Side-chain changes in an antibody Fv against a gamma-butyrobetaine hydroxylase-like domain

The surface covered by this Fv was a stretch of beta strands and neighbouring loops, with a hydrophobic patch, an arginine and several aspartates. It belonged to a gamma-butyrobetaine hydroxylase-like N-terminal domain-containing protein from Chloroflexota. All structures and binding outcomes here were predicted in silico, not measured.

Target: MSMTNKVRPTHVTADRERRVVIIQWSDGRECSYSFAGLRAVCPCVLCQGGHALMGRPADRLLLAKSQNDALNLDAATPVGSYAVQFAWNDGHDSGIYTWDYLYEAGL

Starting Fv: VH: QITLKESGPTLVKPTQTLTLTCTFSGFSLSNGDNQVSWIRQPPGKALEWLALIRHNDKVYNNPSLKSRLTVTKDTSKNQVVLTMTNMDPVDTATYYCARTGPPYTLDYWGQGTLVTVSS VL: DIQMTQSPSSLSTSVGDRVTITCRASQGVFFTLAWYQQKPGKAPKLLIYEVNKLQSGVASRFSGSGSGTDFTFTISSLQPEDVATYFCQQGSNQTITFGQGTKLEIK

Here is the predicted structure of the unmutated complex.
Amino acid sequence: MSMTNKVRPTHVTADRERRVVIIQWSDGRECSYSFAGLRAVCPCVLCQGGHALMGRPADRLLLAKSQNDALNLDAATPVGSYAVQFAWNDGHDSGIYTWDYLYEAGL
Amino acid sequence: QITLKESGPTLVKPTQTLTLTCTFSGFSLSNGDNQVSWIRQPPGKALEWLALIRHNDKVYNNPSLKSRLTVTKDTSKNQVVLTMTNMDPVDTATYYCARTGPPYTLDYWGQGTLVTVSS
Amino acid sequence: DIQMTQSPSSLSTSVGDRVTITCRASQGVFFTLAWYQQKPGKAPKLLIYEVNKLQSGVASRFSGSGSGTDFTFTISSLQPEDVATYFCQQGSNQTITFGQGTKLEIK
């Protein structure tokens, strides 16, 4: 599997009324990810419960069913060409979400 | 109904420390929905963001000014305080405070206060 | 930090004309992109947030577009009250950076 053949985002936007991040992918798919779901599946060491649990696919059930009406997205920052870092209004900003992670989560 | 107002000295001498207070109403810094930023604008020039403070007292600073800036808040008084050390004539500007919300957008601004730095 | 470069730095045109101002970021800024209007002696006023969303109370002749590093602000039909300086602003990378401004005048 080559990085040159992987699906890449073409647009990343936020819909604060729906409380979702919307990613348009290079294969023409559009995926919506709730703020609460993204925060719940944060891939950082602390959120994953330790190093041994790192690198796993997102928990799609957790992504789909998480709710948090107080949560908002402060910023999205590119990390090289391979990932995005989200900063949340609860102060959490240590999660680096690879595009592979997000694409698979949105299937 | 959201308002912000800057207060403090309008004239400082070189090397002195500037302290400005932002007093606001219509929102609170008790949760993560709101932050307050400080912005300045030299006469006839571009806007320059200085810093913001979050509900948990975390401060993000303009990297070029980081060593000169301190920002604190008093949530119960709806106040945010900017301290800027070692003032120089090039720091002459109108200083604004503004509400910063997700996604770091400055939707309500104070009227600004002109601070002149001269001998 | 992320530098924002506006073009043009000044513009003089006629009432009723379409006005286009561009802003280029030194690196990607996803959805944390806003446009402000500033009239002489006044504080800036937010017009457009999250690239293309119109702030409440702002006239519909103002619009925004773009993605990645290239962003455009448009006034569909210039009005006399639109004489002002316009700034773009990004909020990624835990910093806020403004463009240098575009001074808009009527011939």
């Amino acid at each position: 599997m080559s990085m040159t053949n992987k699906v890449r985002p073409t647009h990343v936007t936020a819909d604060r009324e729906r409380r979702v991040v919307i990613i348009q992918w290079s294969d023409g798919r559009e995926c919506s990810y709730s703020f609460a779901g993204l925060r719940a599946v944060c891939p950082c060491v602390l959120c994953q419960g330790g190093h041994a649990l790192m690198g796993r696919p997102a928990d799609r059930l957790l992504l789909a069913k998480s709710q948090n009406d107080a949560l908002n997205l402060d910023a999205a920052t590119p990390v090289g060409s391979y990932a995005v870092q989200f900063a949340w209004n609860d102060g959490h900003d240590s999660g680096i979400y690879t595009w592979d992670y997000l694409y698979e989560a949105g299937l | 109904q959201i308002t912000l107002k800057e207060s403090g000295p309008t004239l400082v001498k070189p090397t002195q420390t500037l302290t400005l207070t932002c007093t606001f109403s219509g929102f609170s810094l008790s949760n993560g929905d709101n932050q307050v930023s400080w912005i300045r604008q030299p006469p006839g020039k571009a806007l320059e963001w200085l810093a913001l403070i979050r509900h948990n007292d975390k401060v993000y600073n303009n990297p070029s000014l980081k060593s000169r800036l301190t920002v604190t808040k008093d949530t119960s008084k709806n106040q945010v305080v900017l301290t800027m050390t070692n003032m120089d004539p090039v720091d002459t500007a109108t200083y604004y405070c503004a509400r910063t919300g997700p996604p770091y957008t400055l939707d309500y601004w104070g009227q600004g206060t002109l601070v002149t730095v001269s001998s | 930090d992320i530098q924002m470069t506006q073009s043009p730095s000044s513009l003089s045109t006629s009432v009723g004309d379409r006005v286009t101002i561009t802003c280029r970021a030194s690196q990607g800024v996803f959805f944390t992109l806003a446009w402000y209007q500033q009239k002489p002696g006044k504080a800036p006023k937010l017009l457009i947030y999250e690239v293309n969303k119109l702030q409440s109370g702002v006239a519909s002749r103002f619009s925004g577009s773009g993605s990645g590093t290239d962003f455009t602000f448009t006034i569909s039909s210039l009005q006399p009250e639109d004489v002002a300086t316009y700034f773009c602003q990004q909020g990624s990378n835990q910093t806020i950076t403004f463009g240098q401004g575009t001074k808009l005048e009527i011939k």

HC and LC mark the binder's heavy and light chains, numbered sequentially rather than by an antibody scheme. Residues without a chain label are the target's. Each mutant was made from and compared with the incumbent, the best design at that point.

LC Phe30Ala was a far poorer predicted binder. The ring had rested on Val12, Ala76, Thr77, Pro78, Val84 and Trp99, and without it the Fv could not be placed reliably. A methyl group probably left too much of this largely hydrophobic patch uncovered.

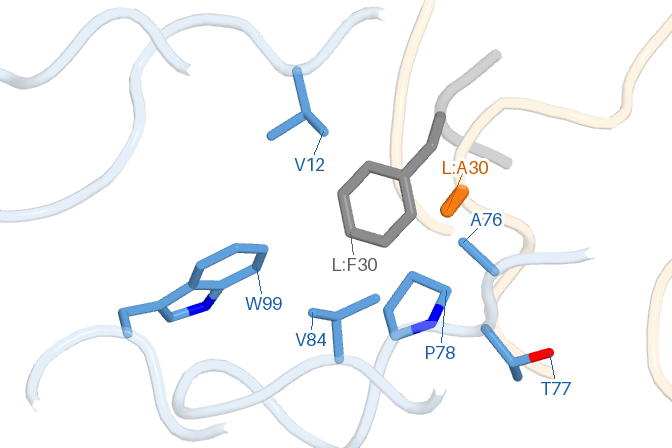
LC Phe30Ala is shown with the old side chain gray, the new one orange, and target residues including Val12, Pro78 and Trp99 blue. These views use one predicted model apiece and draw its polar contacts as dashes; the text goes by what most predictions agree on, which may be fewer bonds.

HC Asp33Met made binding much less likely, by the model. The aspartate in CDR-H1 had hydrogen bonded to Asn89, which methionine is poorly equipped to do. No dependable complex emerged, so that explanation remained an inference.

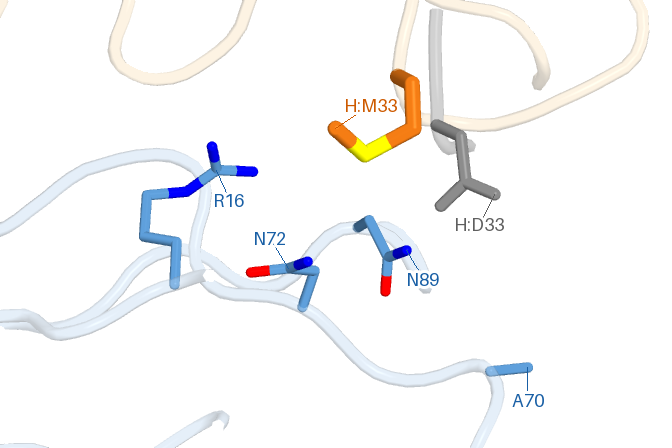
HC Asp33Met is shown with Asn72 and Asn89.

HC Pro103Ser was predicted to bind better and became the incumbent. Proline in CDR-H3 had simply leaned on Arg16. Serine hydrogen bonded to it and also paired backbone to backbone with Asp74, plausibly helped by the amide hydrogen that proline lacks. HC Pro102 traded Asn72 for Arg16.

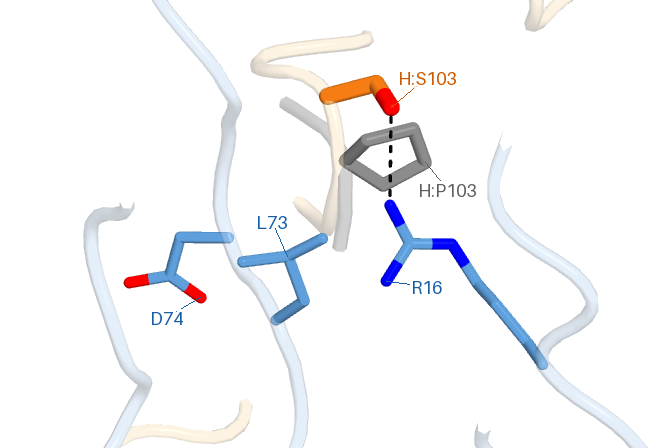
HC Pro103Ser is shown with Arg16, Leu73 and Asp74.

LC Thr32Leu was predicted to be harmless but no help, and was not kept. Leucine extended the contact with Ala75 to Ala76, and HC Arg54 gained a salt bridge to Asp93, yet the extra contacts brought no evident benefit.

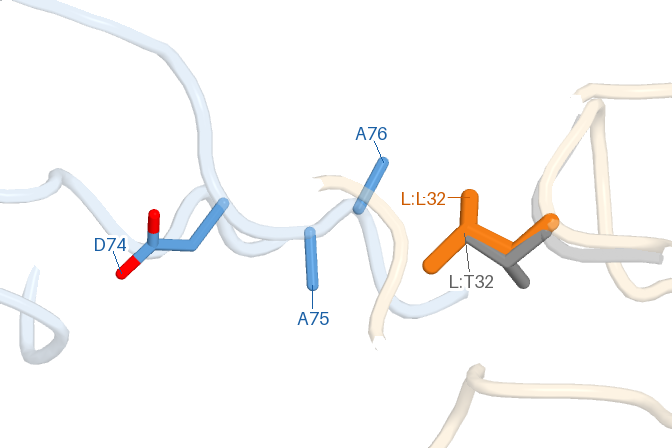
LC Thr32Leu is shown with Ala75 and Ala76.

With HC Arg54Trp, LC Gly28Pro and LC Phe30Ile, the modelled interaction got weaker. Tryptophan hydrogen bonded to Asp74 but gave up arginine's salt bridge there and its bond to the Trp88 backbone. Isoleucine stayed on the hydrophobic patch without reaching Trp99, while proline, like glycine, only grazed Pro78. Either loss could have mattered.

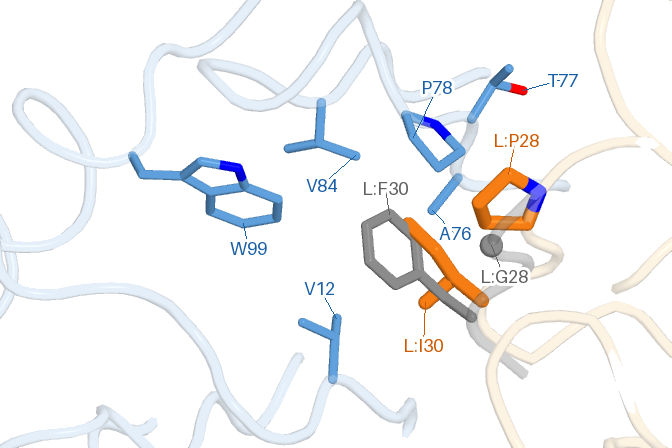
LC Phe30Ile and LC Gly28Pro are shown with Val12, Pro78 and Trp99.

HC Arg54Gln, HC Tyr104Trp and LC Gly91Asp together were predicted to bind far worse. Glutamine reduced the Asp74 salt bridge to a hydrogen bond, tryptophan lay against Arg16 and Asp74 instead of Ala75, and the new aspartate paired with Arg16. The Fv shifted, and HC Lys58 and HC Tyr60 lost hold of Asp93. No single change could be blamed.

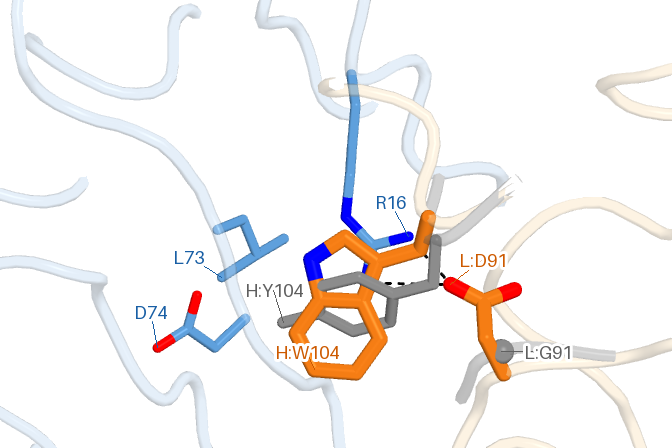
HC Tyr104Trp and LC Gly91Asp are shown with Arg16 and Asp74, the old binder overlaid on the new pose.

HC Gln35Lys was predicted to be helpful and was carried forward. Glutamine had hardly reached Asp74, whereas the longer, positive lysine formed a salt bridge. HC Asp33 gained a hydrogen bond to Asn72 but also sat near Asp74, a repulsion the lysine may have softened.

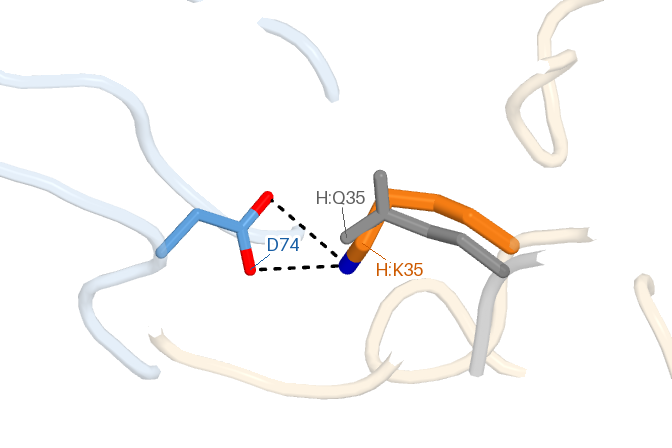
HC Gln35Lys is shown with Asp74.

HC Asp33Leu, HC Lys58Asn and LC Ser92Gln gave a poorer predicted binder. Leucine replaced the hydrogen bonds to Asn72 and Asn89 with packing, asparagine dropped the Asp93 salt bridge, and glutamine touched Pro78 instead of Thr77. HC Arg54 also left Asp74 and Trp88 for Asp93. The lost polar pairings were a plausible shared cause.

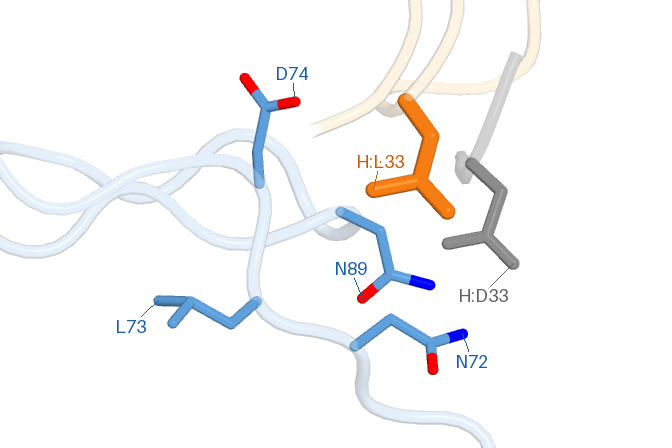
HC Asp33Leu is shown with Asn72, Asp74 and Asn89.

HC Ser103Arg made the modelled interaction much weaker. Arginine kept the backbone bond to Asp74 and found hydrogen bonds to Asn72 and the Leu73 backbone, but lost the one to Arg16. A bulky positive group probably sat badly beside the target's own arginine.

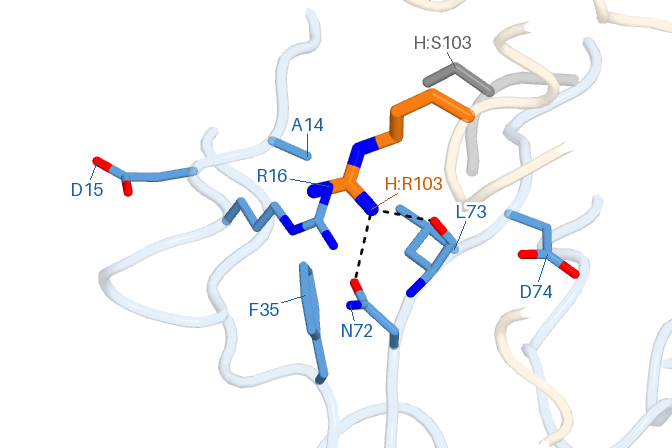
HC Ser103Arg is shown with Arg16, Asn72, Leu73 and Asp74.

HC His55Phe left predicted binding about the same, so histidine stayed. Both rings lay on Asp90, and phenylalanine also reached Gly91, suggesting that this loop contact did not need histidine's polar atoms.

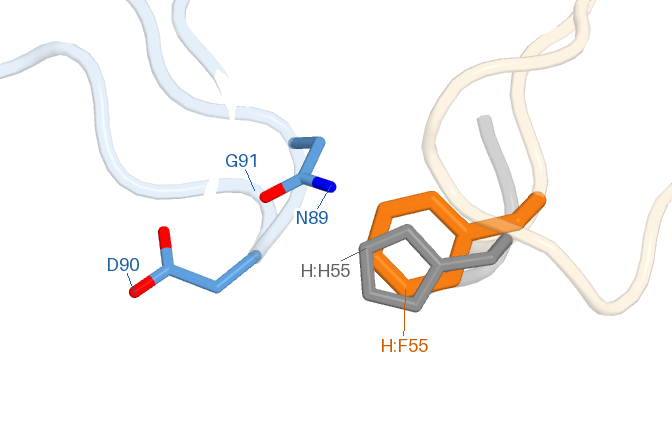
HC His55Phe is shown with Asp90 and Gly91.

The mutant combining HC Lys35Arg, HC Ser103Lys and LC Ser92Arg was far less likely to bind, by the model. The old residues had engaged Asp74, Arg16 and Thr77, and the new ones yielded no trustworthy arrangement to inspect. Added bulk and positive charge near Arg16 may have contributed.

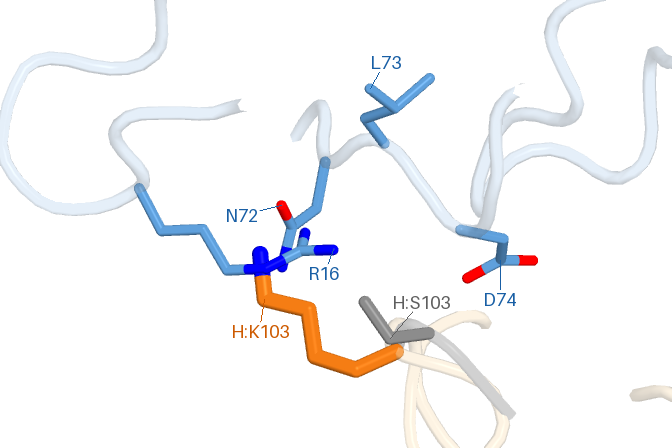
HC Ser103Lys is overlaid on the incumbent's pose beside Arg16 and Asp74.

HC Ser103Met was predicted to bind worse. Methionine retained the backbone bond and lay along Leu73, Asp74 and Ala75, but no longer hydrogen bonded to Arg16. LC Phe31 came off Leu73 and LC Thr32 off Ala75, so the new packing seemed to come at its neighbours' expense.

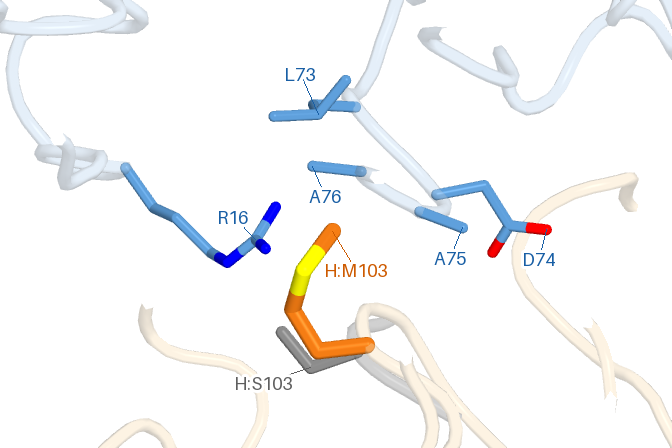
HC Ser103Met is shown with Arg16, Leu73, Asp74 and Ala75.

HC Asp33Asn, HC Lys35Asn and HC Tyr104Ile were jointly predicted to be harmful. HC Asn33 held Asn89 but not Asn72, HC Asn35 made no lasting contact in place of the Asp74 salt bridge, and isoleucine only brushed Ala75, where tyrosine had packed. The salt bridge was a likely part of the cost, though it was not isolated here.

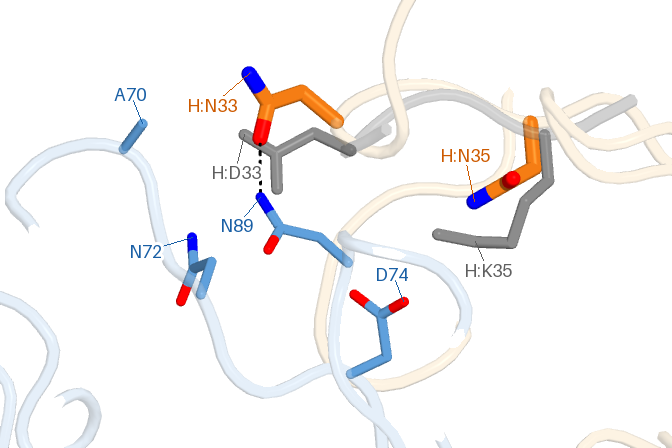
HC Asp33Asn and HC Lys35Asn are shown with Asn72, Asp74 and Asn89.

LC Phe31Glu produced a much poorer predicted binder. The ring had covered Thr13, Ala14, Leu73, Ala75 and Ala76. Glutamate exchanged all of that for a salt bridge to Arg16, apparently too little return for the nonpolar surface it left behind.

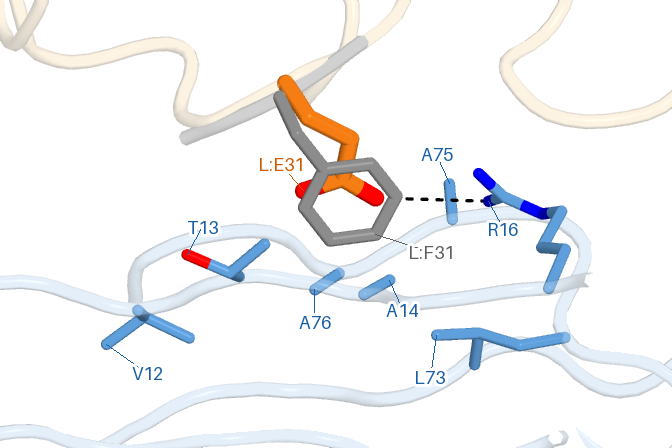
LC Phe31Glu is shown with Thr13, Ala14, Arg16 and Leu73.

With HC Ser103Thr, the modelled interaction got weaker. The backbone bond to Asp74 survived, but the hydrogen bond to Arg16 disappeared, as did that from HC Asp33 to Asn72. Threonine also has a hydroxyl, but its extra methyl may have turned it away from the arginine.

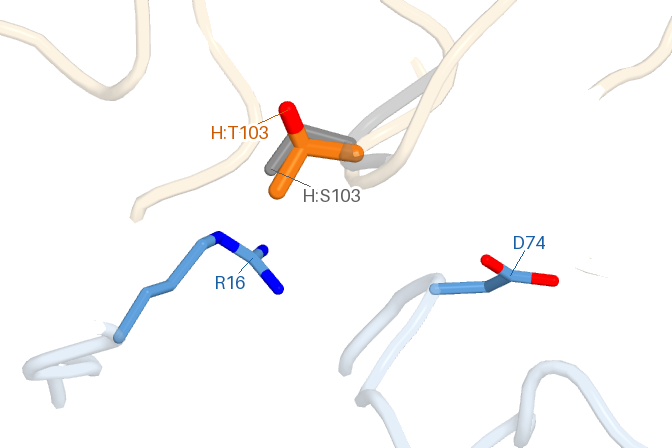
HC Ser103Thr is shown with Arg16 and Asp74.

LC Phe31Met, LC Thr32Arg and LC Ser92Gly were predicted to bind far worse as a set. The original residues had packed along Thr13, Ala14, Leu73 and Ala75 to Thr77, and the mutant had no reliable placement. Losing a ring while putting a long charged side chain against alanine could have spoiled the fit.

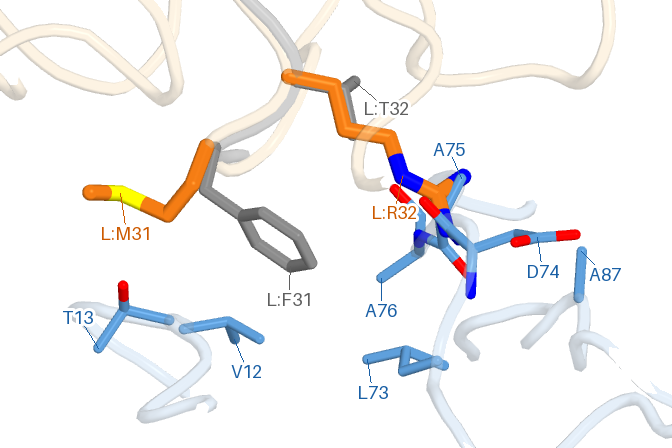
LC Phe31Met and LC Thr32Arg are overlaid on the incumbent's pose beside Thr13, Ala75 and Ala76.

HC Arg54Tyr, HC Lys58Arg and LC Thr32Leu gave a better predicted binder, which became the incumbent. Tyrosine replaced the Asp74 salt bridge and Trp88 backbone bond with a hydrogen bond to Asp74 and packing against Asp74, Asn89 and Gly91. Arginine preserved the Asp93 salt bridge, leucine spanned Ala75 and Ala76, and HC Asn56 gained a bond to the Asp90 backbone. Leucine alone had been neutral earlier, which pointed toward the CDR-H2 changes without proving either responsible.

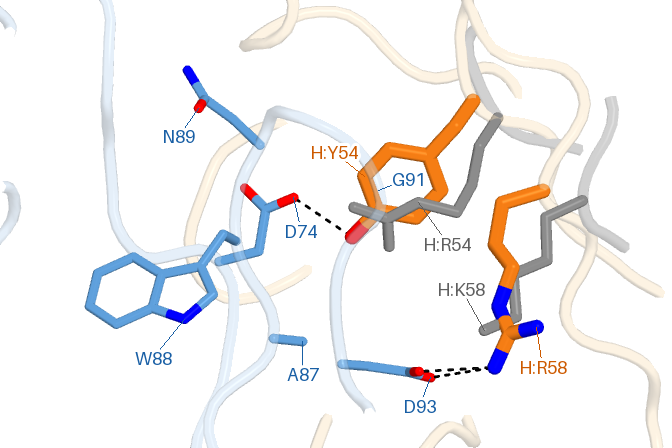
HC Arg54Tyr and HC Lys58Arg are shown with Asp74, Asn89, Gly91 and Asp93.

LC Leu32Tyr was predicted to be very harmful. Leucine had fitted against Ala75 and Ala76, but tyrosine left no credible complex. Since threonine and leucine were both accepted, the ring was probably too large for the space.

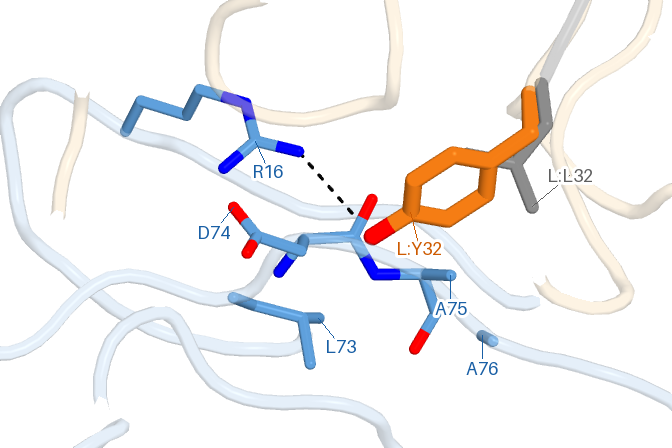
LC Leu32Tyr is shown with Ala75 and Ala76.

The best design overall carried HC Gln35Lys, HC Arg54Tyr, HC Lys58Arg, HC Pro103Ser and LC Thr32Leu. It was predicted to bind far better than the start, with a confidently modelled interface.

Final Fv: VH: QITLKESGPTLVKPTQTLTLTCTFSGFSLSNGDNKVSWIRQPPGKALEWLALIYHNDRVYNNPSLKSRLTVTKDTSKNQVVLTMTNMDPVDTATYYCARTGPSYTLDYWGQGTLVTVSS VL: DIQMTQSPSSLSTSVGDRVTITCRASQGVFFLLAWYQQKPGKAPKLLIYEVNKLQSGVASRFSGSGSGTDFTFTISSLQPEDVATYFCQQGSNQTITFGQGTKLEIK

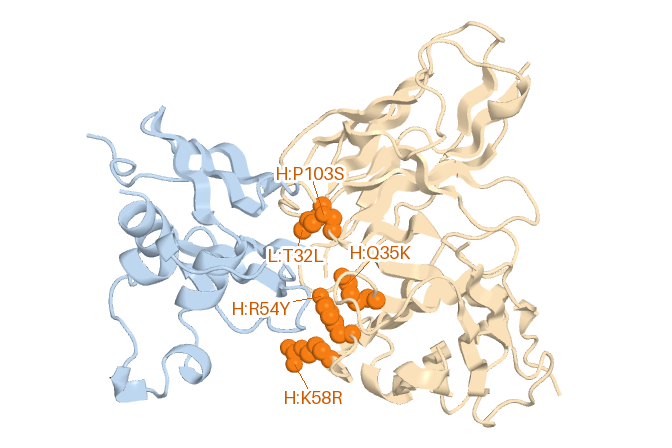
The whole final complex is shown with the target pale blue, the binder pale orange and the side chains that differ from the start as orange spheres.

On the target's strands, the predictions favored hydrophobic cover from CDR-L1: phenylalanine at LC 30 reaching Trp99, another at LC 31 over Thr13 and Ala14, and a modest uncharged residue, leucine or threonine, at LC 32. From the heavy chain they favored well-matched polar groups: aspartate at HC 33 for Asn72 and Asn89, lysine at HC 35 for Asp74, and serine at HC 103 for Arg16 and the Asp74 backbone. Tyrosine at HC 54 and a positive residue at HC 58 facing Asp93 were supported only in combinations. The predictions argued against trading the CDR-L1 rings for small or charged groups, putting tyrosine at LC 32, making HC 33 hydrophobic, or going larger than serine at HC 103.